Nanobody mutations against a YkoF domain protein

A helical surface crowded with acidic and basic side chains poses a chemical problem: a binder must pair with closely spaced charges of both signs while making up for the water it displaces. Here that surface belongs to a putative thiamin/hydroxymethyl pyrimidine-binding YkoF domain protein from Brockia lithotrophica, and the binder is a nanobody. All structures, and all verdicts on whether a mutation helps, harms or leaves binding unchanged, come from computation rather than measurement.

Target sequence: MEISAQLQLYPLAEEDYGTVIWKAIDRLRAYEDRGLRVEVGPMSTLIAGEADLVWRAVRELFTFAAEGRRIVLVATMSNVCPKRA

Starting nanobody: QVQLVESGGGLVQAGGSLRLSCAASGFTSDRIIVYWYRQAPGKEREWVAAITLRKGSTRYADSVKGRFTISRDNAKNTVYLQMNSLKPEDTAVYYCNVVEFPDDEPAKDYWGQGTQVTVSA

Backbone model:
Amino acid sequence: MEISAQLQLYPLAEEDYGTVIWKAIDRLRAYEDRGLRVEVGPMSTLIAGEADLVWRAVRELFTFAAEGRRIVLVATMSNVCPKRA
Amino acid sequence: QVQLVESGGGLVQAGGSLRLSCAASGFTSDRIIVYWYRQAPGKEREWVAAITLRKGSTRYADSVKGRFTISRDNAKNTVYLQMNSLKPEDTAVYYCNVVEFPDDEPAKDYWGQGTQVTVSA
Repeated sequence: MEISAQLQLYPLAEEDYGTVIWKAIDRLRAYEDRGLRVEVGPMSTLIAGEADLVWRAVRELFTFAAEGRRIVLVATMSNVCPKRA
Repeated sequence: QVQLVESGGGLVQAGGSLRLSCAASGFTSDRIIVYWYRQAPGKEREWVAAITLRKGSTRYADSVKGRFTISRDNAKNTVYLQMNSLKPEDTAVYYCNVVEFPDDEPAKDYWGQGTQVTVSA
């Protein structure tokens, strides 16, 4: 089953937000070879792929981002995969 | 089983250059991202540069752009950080951080022991 997640990550520590965001995106892109679609937008990142892969990517993103810092992750999950803009 | 060895640190005058190496072995996947971090005394660990081993894509912190270059030699399983135009502010212990993305397991982080870089005025 193919699903999608629209992700917004909010590190609550103020230092170097861009570095945290880019490292998070790196972890998502590491799954592209397994069929994860990763589309980085100005305000959020869309991922889409096989359900188990998408859920694994979301869990690993949260675990990475939460280590040593306070974060909020907003994830919108759907079984309808948006077309590329 | 995974082993990371950093080398190439030392003492250098401002404006000088050093090349750090991160030799890595024991990985079971080529889905690997290598990061360089640094930590100055009394400061938090700071990201410096990144490279993906499969595609060779690179990224740099703003504080080092144009001065540092990360590269790889896949035949030797080694990642390099070429540091040029060094400043006293670059003084820190530099760490290699390797992240492996196995097929059936969560991503795994590995850290080296660090190598000291000291830049004198």

Numbering is sequential along each chain. Each mutant is made from and compared with the reference, the best design so far. The first reference is the starting nanobody, which the model cannot place reliably on the target.

Mutant 1. Asp109Leu replaces an acid in CDR3 with a hydrocarbon; the old residue has no dependable contacts to report. The mutant underperforms in silico. Its placement is also uncertain, so contacts offer no explanation.

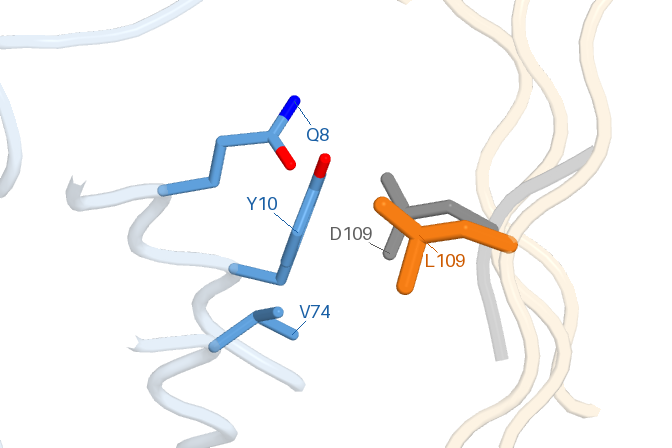
Asp109Leu with target Gln8, Tyr10 and Val74, the old binder overlaid on the new pose (old side chain gray, new orange, target blue). Dashes in these pictures mark polar contacts in a single prediction; some don't hold up in repeat predictions, and the text doesn't count them.

Mutant 2. Val99Ile+Phe101Asn+Asp109Asn enlarges an aliphatic residue, makes an aromatic one polar and neutralizes an acid, all in CDR3 and all without known partners. In silico, the combination underperforms. No reliable pose emerges, and the three effects cannot be separated.

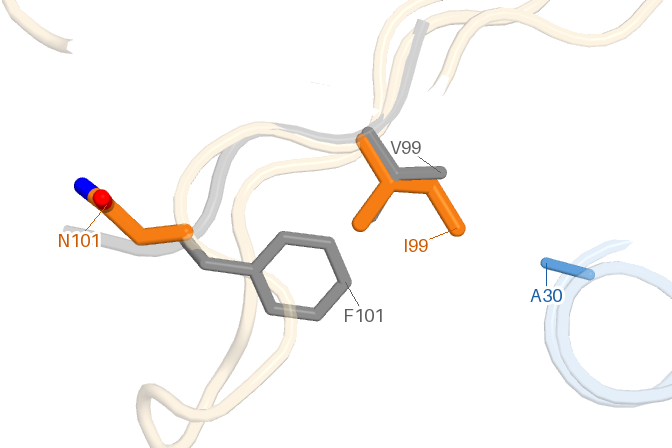
Phe101Asn and Val99Ile with target Ala30, the old binder overlaid on the new pose.

Mutant 3. Arg59Pro+Phe101Leu removes a positive charge from CDR2 and a ring from CDR3, neither with established contacts. The pair underperforms in silico, and its docking remains unsettled. Proline might strain the backbone, but either mutation could be responsible.

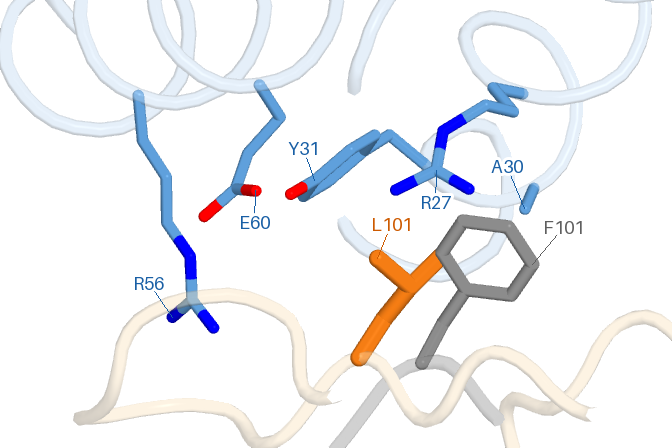
Phe101Leu with target Arg27, Ala30, Tyr31, Arg56 and Glu60.

Mutant 4. Phe101Tyr+Glu105Lys adds a hydroxyl and reverses a charge in CDR3, whose partners are still unknown. The reference outperforms this mutant in silico. There is no trustworthy interface from which to infer why.

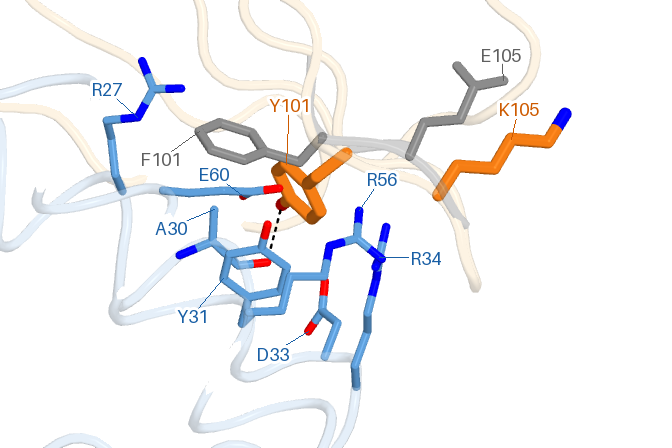
Phe101Tyr and Glu105Lys with target Arg27, Ala30, Tyr31, Asp33, Arg34, Arg56 and Glu60.

Mutant 5. Arg59Phe exchanges the CDR2 arginine, as yet unplaced, for an aromatic ring. This single mutation underperforms in silico. The pose stays uncertain, though the result suggests that arginine supplies something hydrophobic bulk does not.

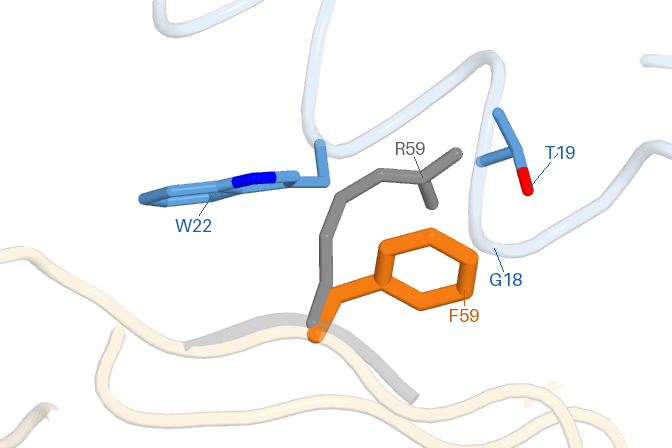
Arg59Phe with target Gly18, Thr19 and Trp22, the old binder overlaid on the new pose.

Mutant 6. Arg59Tyr+Pro106Val puts a more polar ring in CDR2 and removes a proline from CDR3; neither old residue has defined contacts. The result underperforms in silico, without a dependable pose. This fits a preference for Arg59, although Pro106Val may contribute.

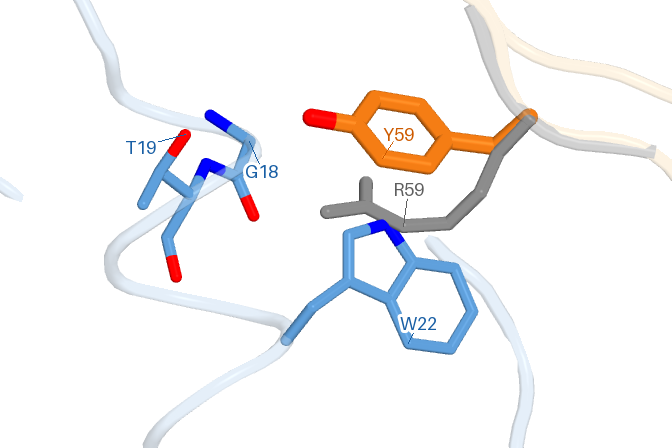
Arg59Tyr with target Gly18, Thr19 and Trp22, the old binder overlaid on the new pose.

Mutant 7. Ile33His swaps a CDR1 hydrocarbon with no assignable partner for an imidazole. It outperforms the start in silico and becomes the reference. The nanobody now takes a credible pose, with His33 against target Asp26 and Ala30. A ring that can both pack and hydrogen-bond may suit this partly polar patch.

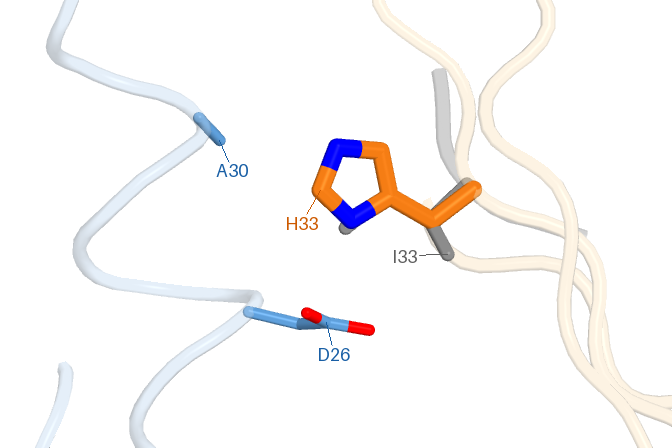
Ile33His with target Asp26 and Ala30.

Mutant 8. Asp109Glu lengthens the CDR3 acid, which forms a salt bridge with target Arg27. The mutant outperforms the reference in silico and replaces it. Glu109 keeps the bridge, despite lying near the like-charged target Glu67. Binder Leu53 gains packing on target Ala30, while binder Trp47 leaves target Thr19 and binder Arg54 loses its bridge to target Asp33. The extra reach may let the nanobody settle differently while still holding Arg27.

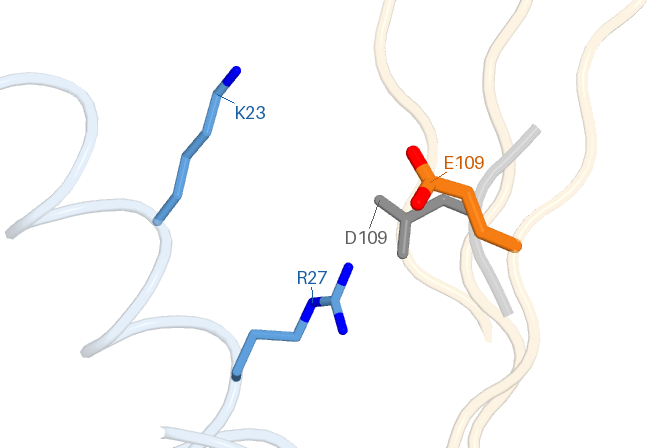
Asp109Glu with target Lys23 and Arg27.

Mutant 9. Thr52Ile makes a CDR2 residue resting on target Asp26 larger and nonpolar. It underperforms in silico by a wide margin, and the pose is no longer reliable. With these neighbors, including binder His33 against the same aspartate, isoleucine may fit poorly.

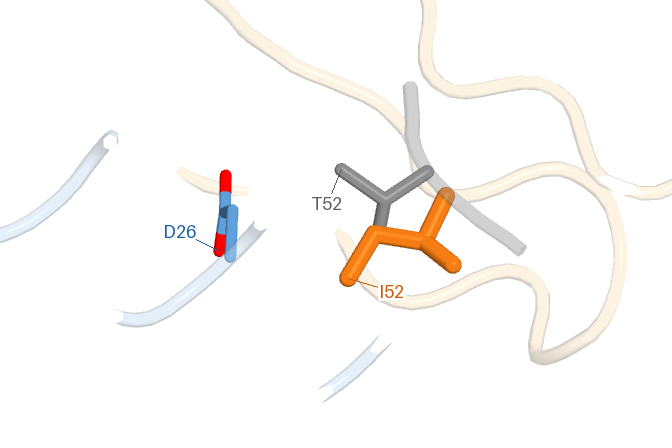
Thr52Ile with target Asp26.

Mutant 10. Ile32Lys+Arg54Gly alters CDR1 Ile32, which has no consistent target contact, and CDR2 Arg54, which pairs with target Glu32 but lies close to the positive target Arg29. The pair outperforms the reference in silico and is carried forward. Lys32 likewise makes no lasting contact, and Gly54 only grazes Arg29 and Glu32. New hydrogen bonds join binder His33 to the backbone of target Asp26, and binder Tyr35 to the same aspartate. Relief of repulsion or greater loop flexibility could explain the gain, but neither mutation is tested alone.

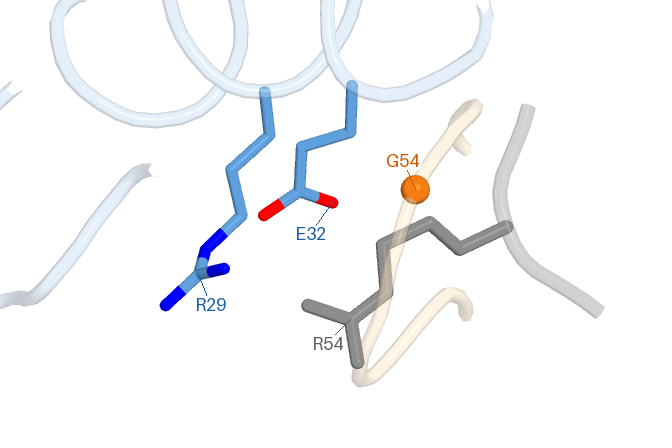
Arg54Gly with target Arg29 and Glu32.

Mutant 11. Asp103Glu extends a CDR3 acid that bridges to target Arg34 and hydrogen-bonds through its backbone to target Arg56. In silico it roughly matches the reference, which stays. The salt bridge survives and the backbone bond does not, suggesting that charge matters more than length here.

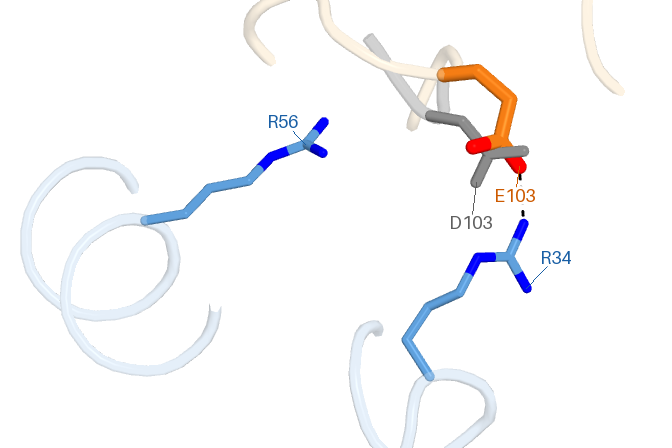
Asp103Glu with target Arg34 and Arg56.

Mutant 12. Ser57Arg places a long cation in CDR2, where serine makes no persistent contact. Performance in silico is essentially unchanged, and the mutation is not kept. Arg57 forms a salt bridge with target Glu32 and packs against target Arg29, so attraction and like-charge repulsion may cancel.

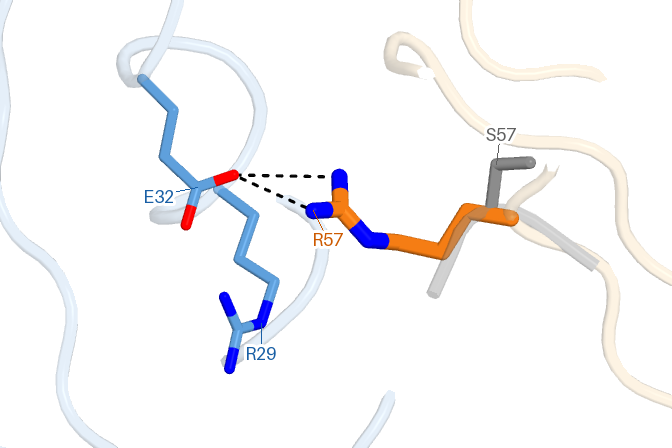
Ser57Arg with target Arg29 and Glu32.

Mutant 13. Asp103Glu+Ala107Ser again lengthens the acid contacting target Arg34 and Arg56, and adds a hydroxyl to a CDR3 alanine whose backbone bonds to target Glu60. The mutant ties with the reference in silico and is set aside. Those contacts all persist, and Ser107 adds hydrogen bonds to target Arg27 and Glu60. They may merely replace bonds to water.

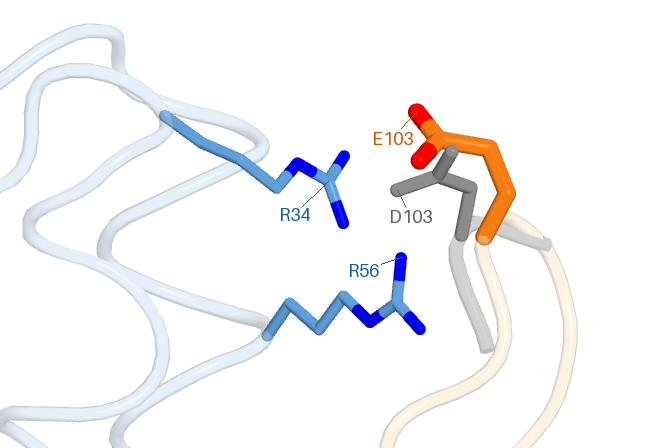
Asp103Glu with target Arg34 and Arg56.

Mutant 14. Arg31Trp+His33Val changes two CDR1 residues. Arg31 bridges to target Asp33, bonds to the Ala30 backbone and packs against the like-charged Arg34; His33 bonds to the target Asp26 backbone and packs on Asp26 and Ala30. The mutant underperforms sharply in silico. The pose moves: Trp31 lies on target Tyr31 and Arg34, Val33 scarcely reaches its partners, and binder Leu53 leaves Ala30. Lost polar bonds and an underfilled position 33 are both plausible causes.

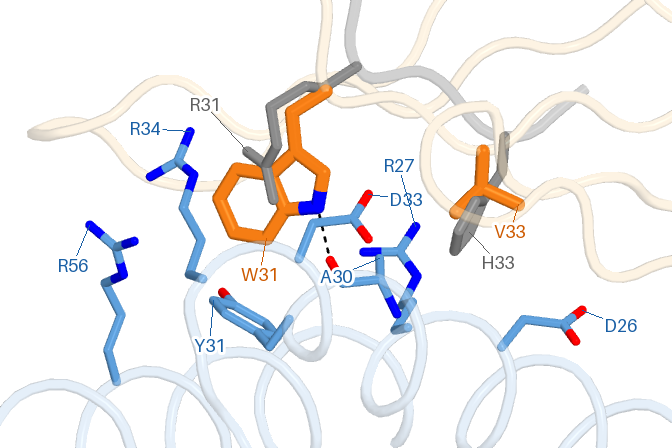
Arg31Trp and His33Val with target Asp26, Arg27, Ala30, Tyr31, Asp33, Arg34 and Arg56.

Mutant 15. Arg59Val+Phe101Ile replaces the CDR2 arginine that bridges to target Asp26 and the CDR3 ring that covers target Arg27, Ala30 and Tyr31. In silico it underperforms heavily, and the model can no longer place it. Shorter, branched side chains probably supply neither the ion pair nor the broad packing, though their shares of the loss are unknown.

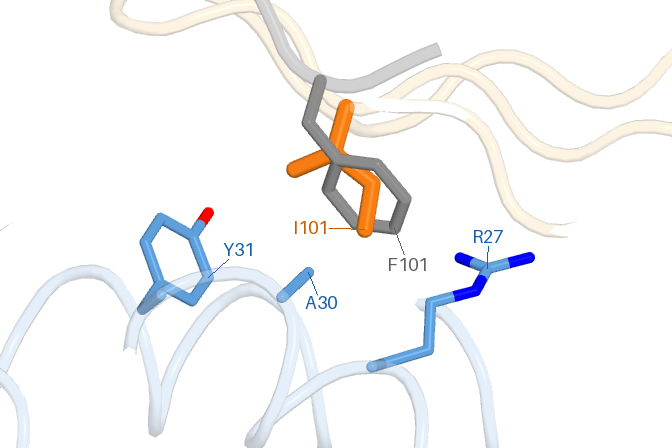
Phe101Ile with target Arg27, Ala30 and Tyr31.

Mutant 16. His33Ile+Thr52Ile+Ser57Arg replaces the histidine bonded to target Asp26 and packed on Asp26 and Ala30, the threonine resting on Asp26, and the noncontacting serine. Together they outperform the reference in silico and are kept. Both isoleucines pack on target Asp26 and Ala30, with Ile33 also reaching Arg27 and Ile52 reaching Arg29. Arg57 again meets target Glu32 and Arg29. Binder Lys55 gains packing on target Glu32, and Phe101 on target Glu60, while binder Arg31 loses its polar bonds and Leu53 leaves Ala30. The isoleucines may form a joint nonpolar patch that neither provides alone. However, Arg57 and the mutations from mutant 10 also distinguish this setting from mutant 9, so no single mutation earns the credit.

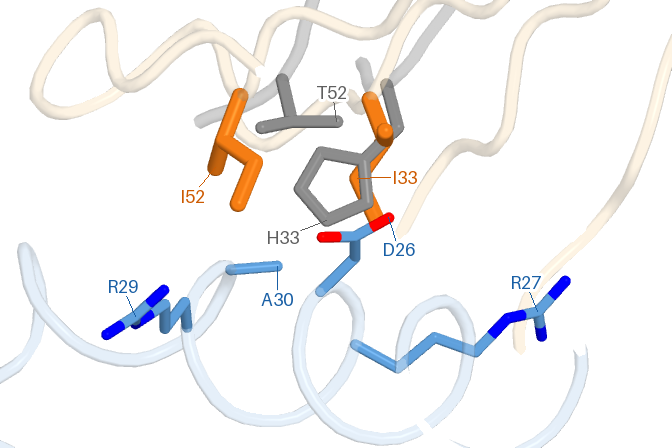
His33Ile and Thr52Ile with target Asp26, Arg27, Arg29 and Ala30.

Mutant 16 is the best design overall and far outperforms the start in silico, with a moderately confident predicted interface. Its net mutations are Ile32Lys+Thr52Ile+Arg54Gly+Ser57Arg+Asp109Glu.

Final nanobody: QVQLVESGGGLVQAGGSLRLSCAASGFTSDRKIVYWYRQAPGKEREWVAAIILGKGRTRYADSVKGRFTISRDNAKNTVYLQMNSLKPEDTAVYYCNVVEFPDDEPAKEYWGQGTQVTVSA

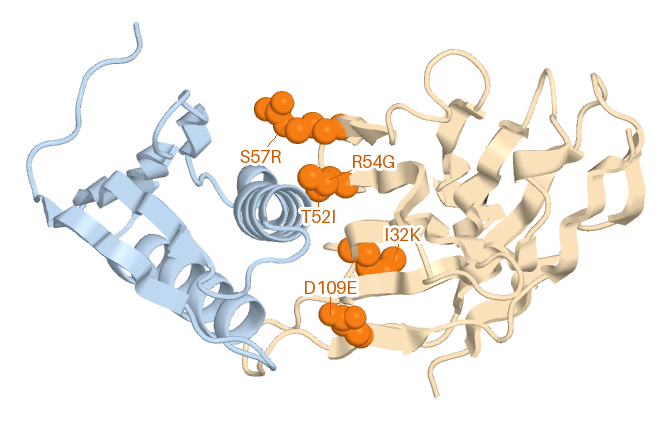
The final complex, with the target pale blue, the binder pale orange and side chains that differ from the start as orange spheres.

Against this target, the predictions favor nonpolar packing around target Ala30, bordered by matched charges. Binder Ile33 and Ile52 cover Ala30 and neighboring side chains, Val99 lies on target Arg27, and aromatic Phe101 spans target Arg27, Ala30, Tyr31 and Glu60. At the border, binder Arg59 pairs with target Asp26 and packs on Trp22, while binder Tyr35 and Tyr37 hydrogen-bond to target Asp26 and Lys23, respectively. Target Arg27 is best served by glutamate at binder position 109, and target Arg34 by either acid at 103.

The predictions disfavor removing the charge at binder position 59 or 109. They also disfavor replacing Phe101 or combining Trp31 with Val33, though that evidence comes only from multiple mutations. Cations near target Glu32 must contend with Arg29, and extra polar contacts alone need not improve predicted binding. Positions 33 and 52 are best chosen together with their surroundings, since isoleucine at either appears in both weaker designs and the strongest one.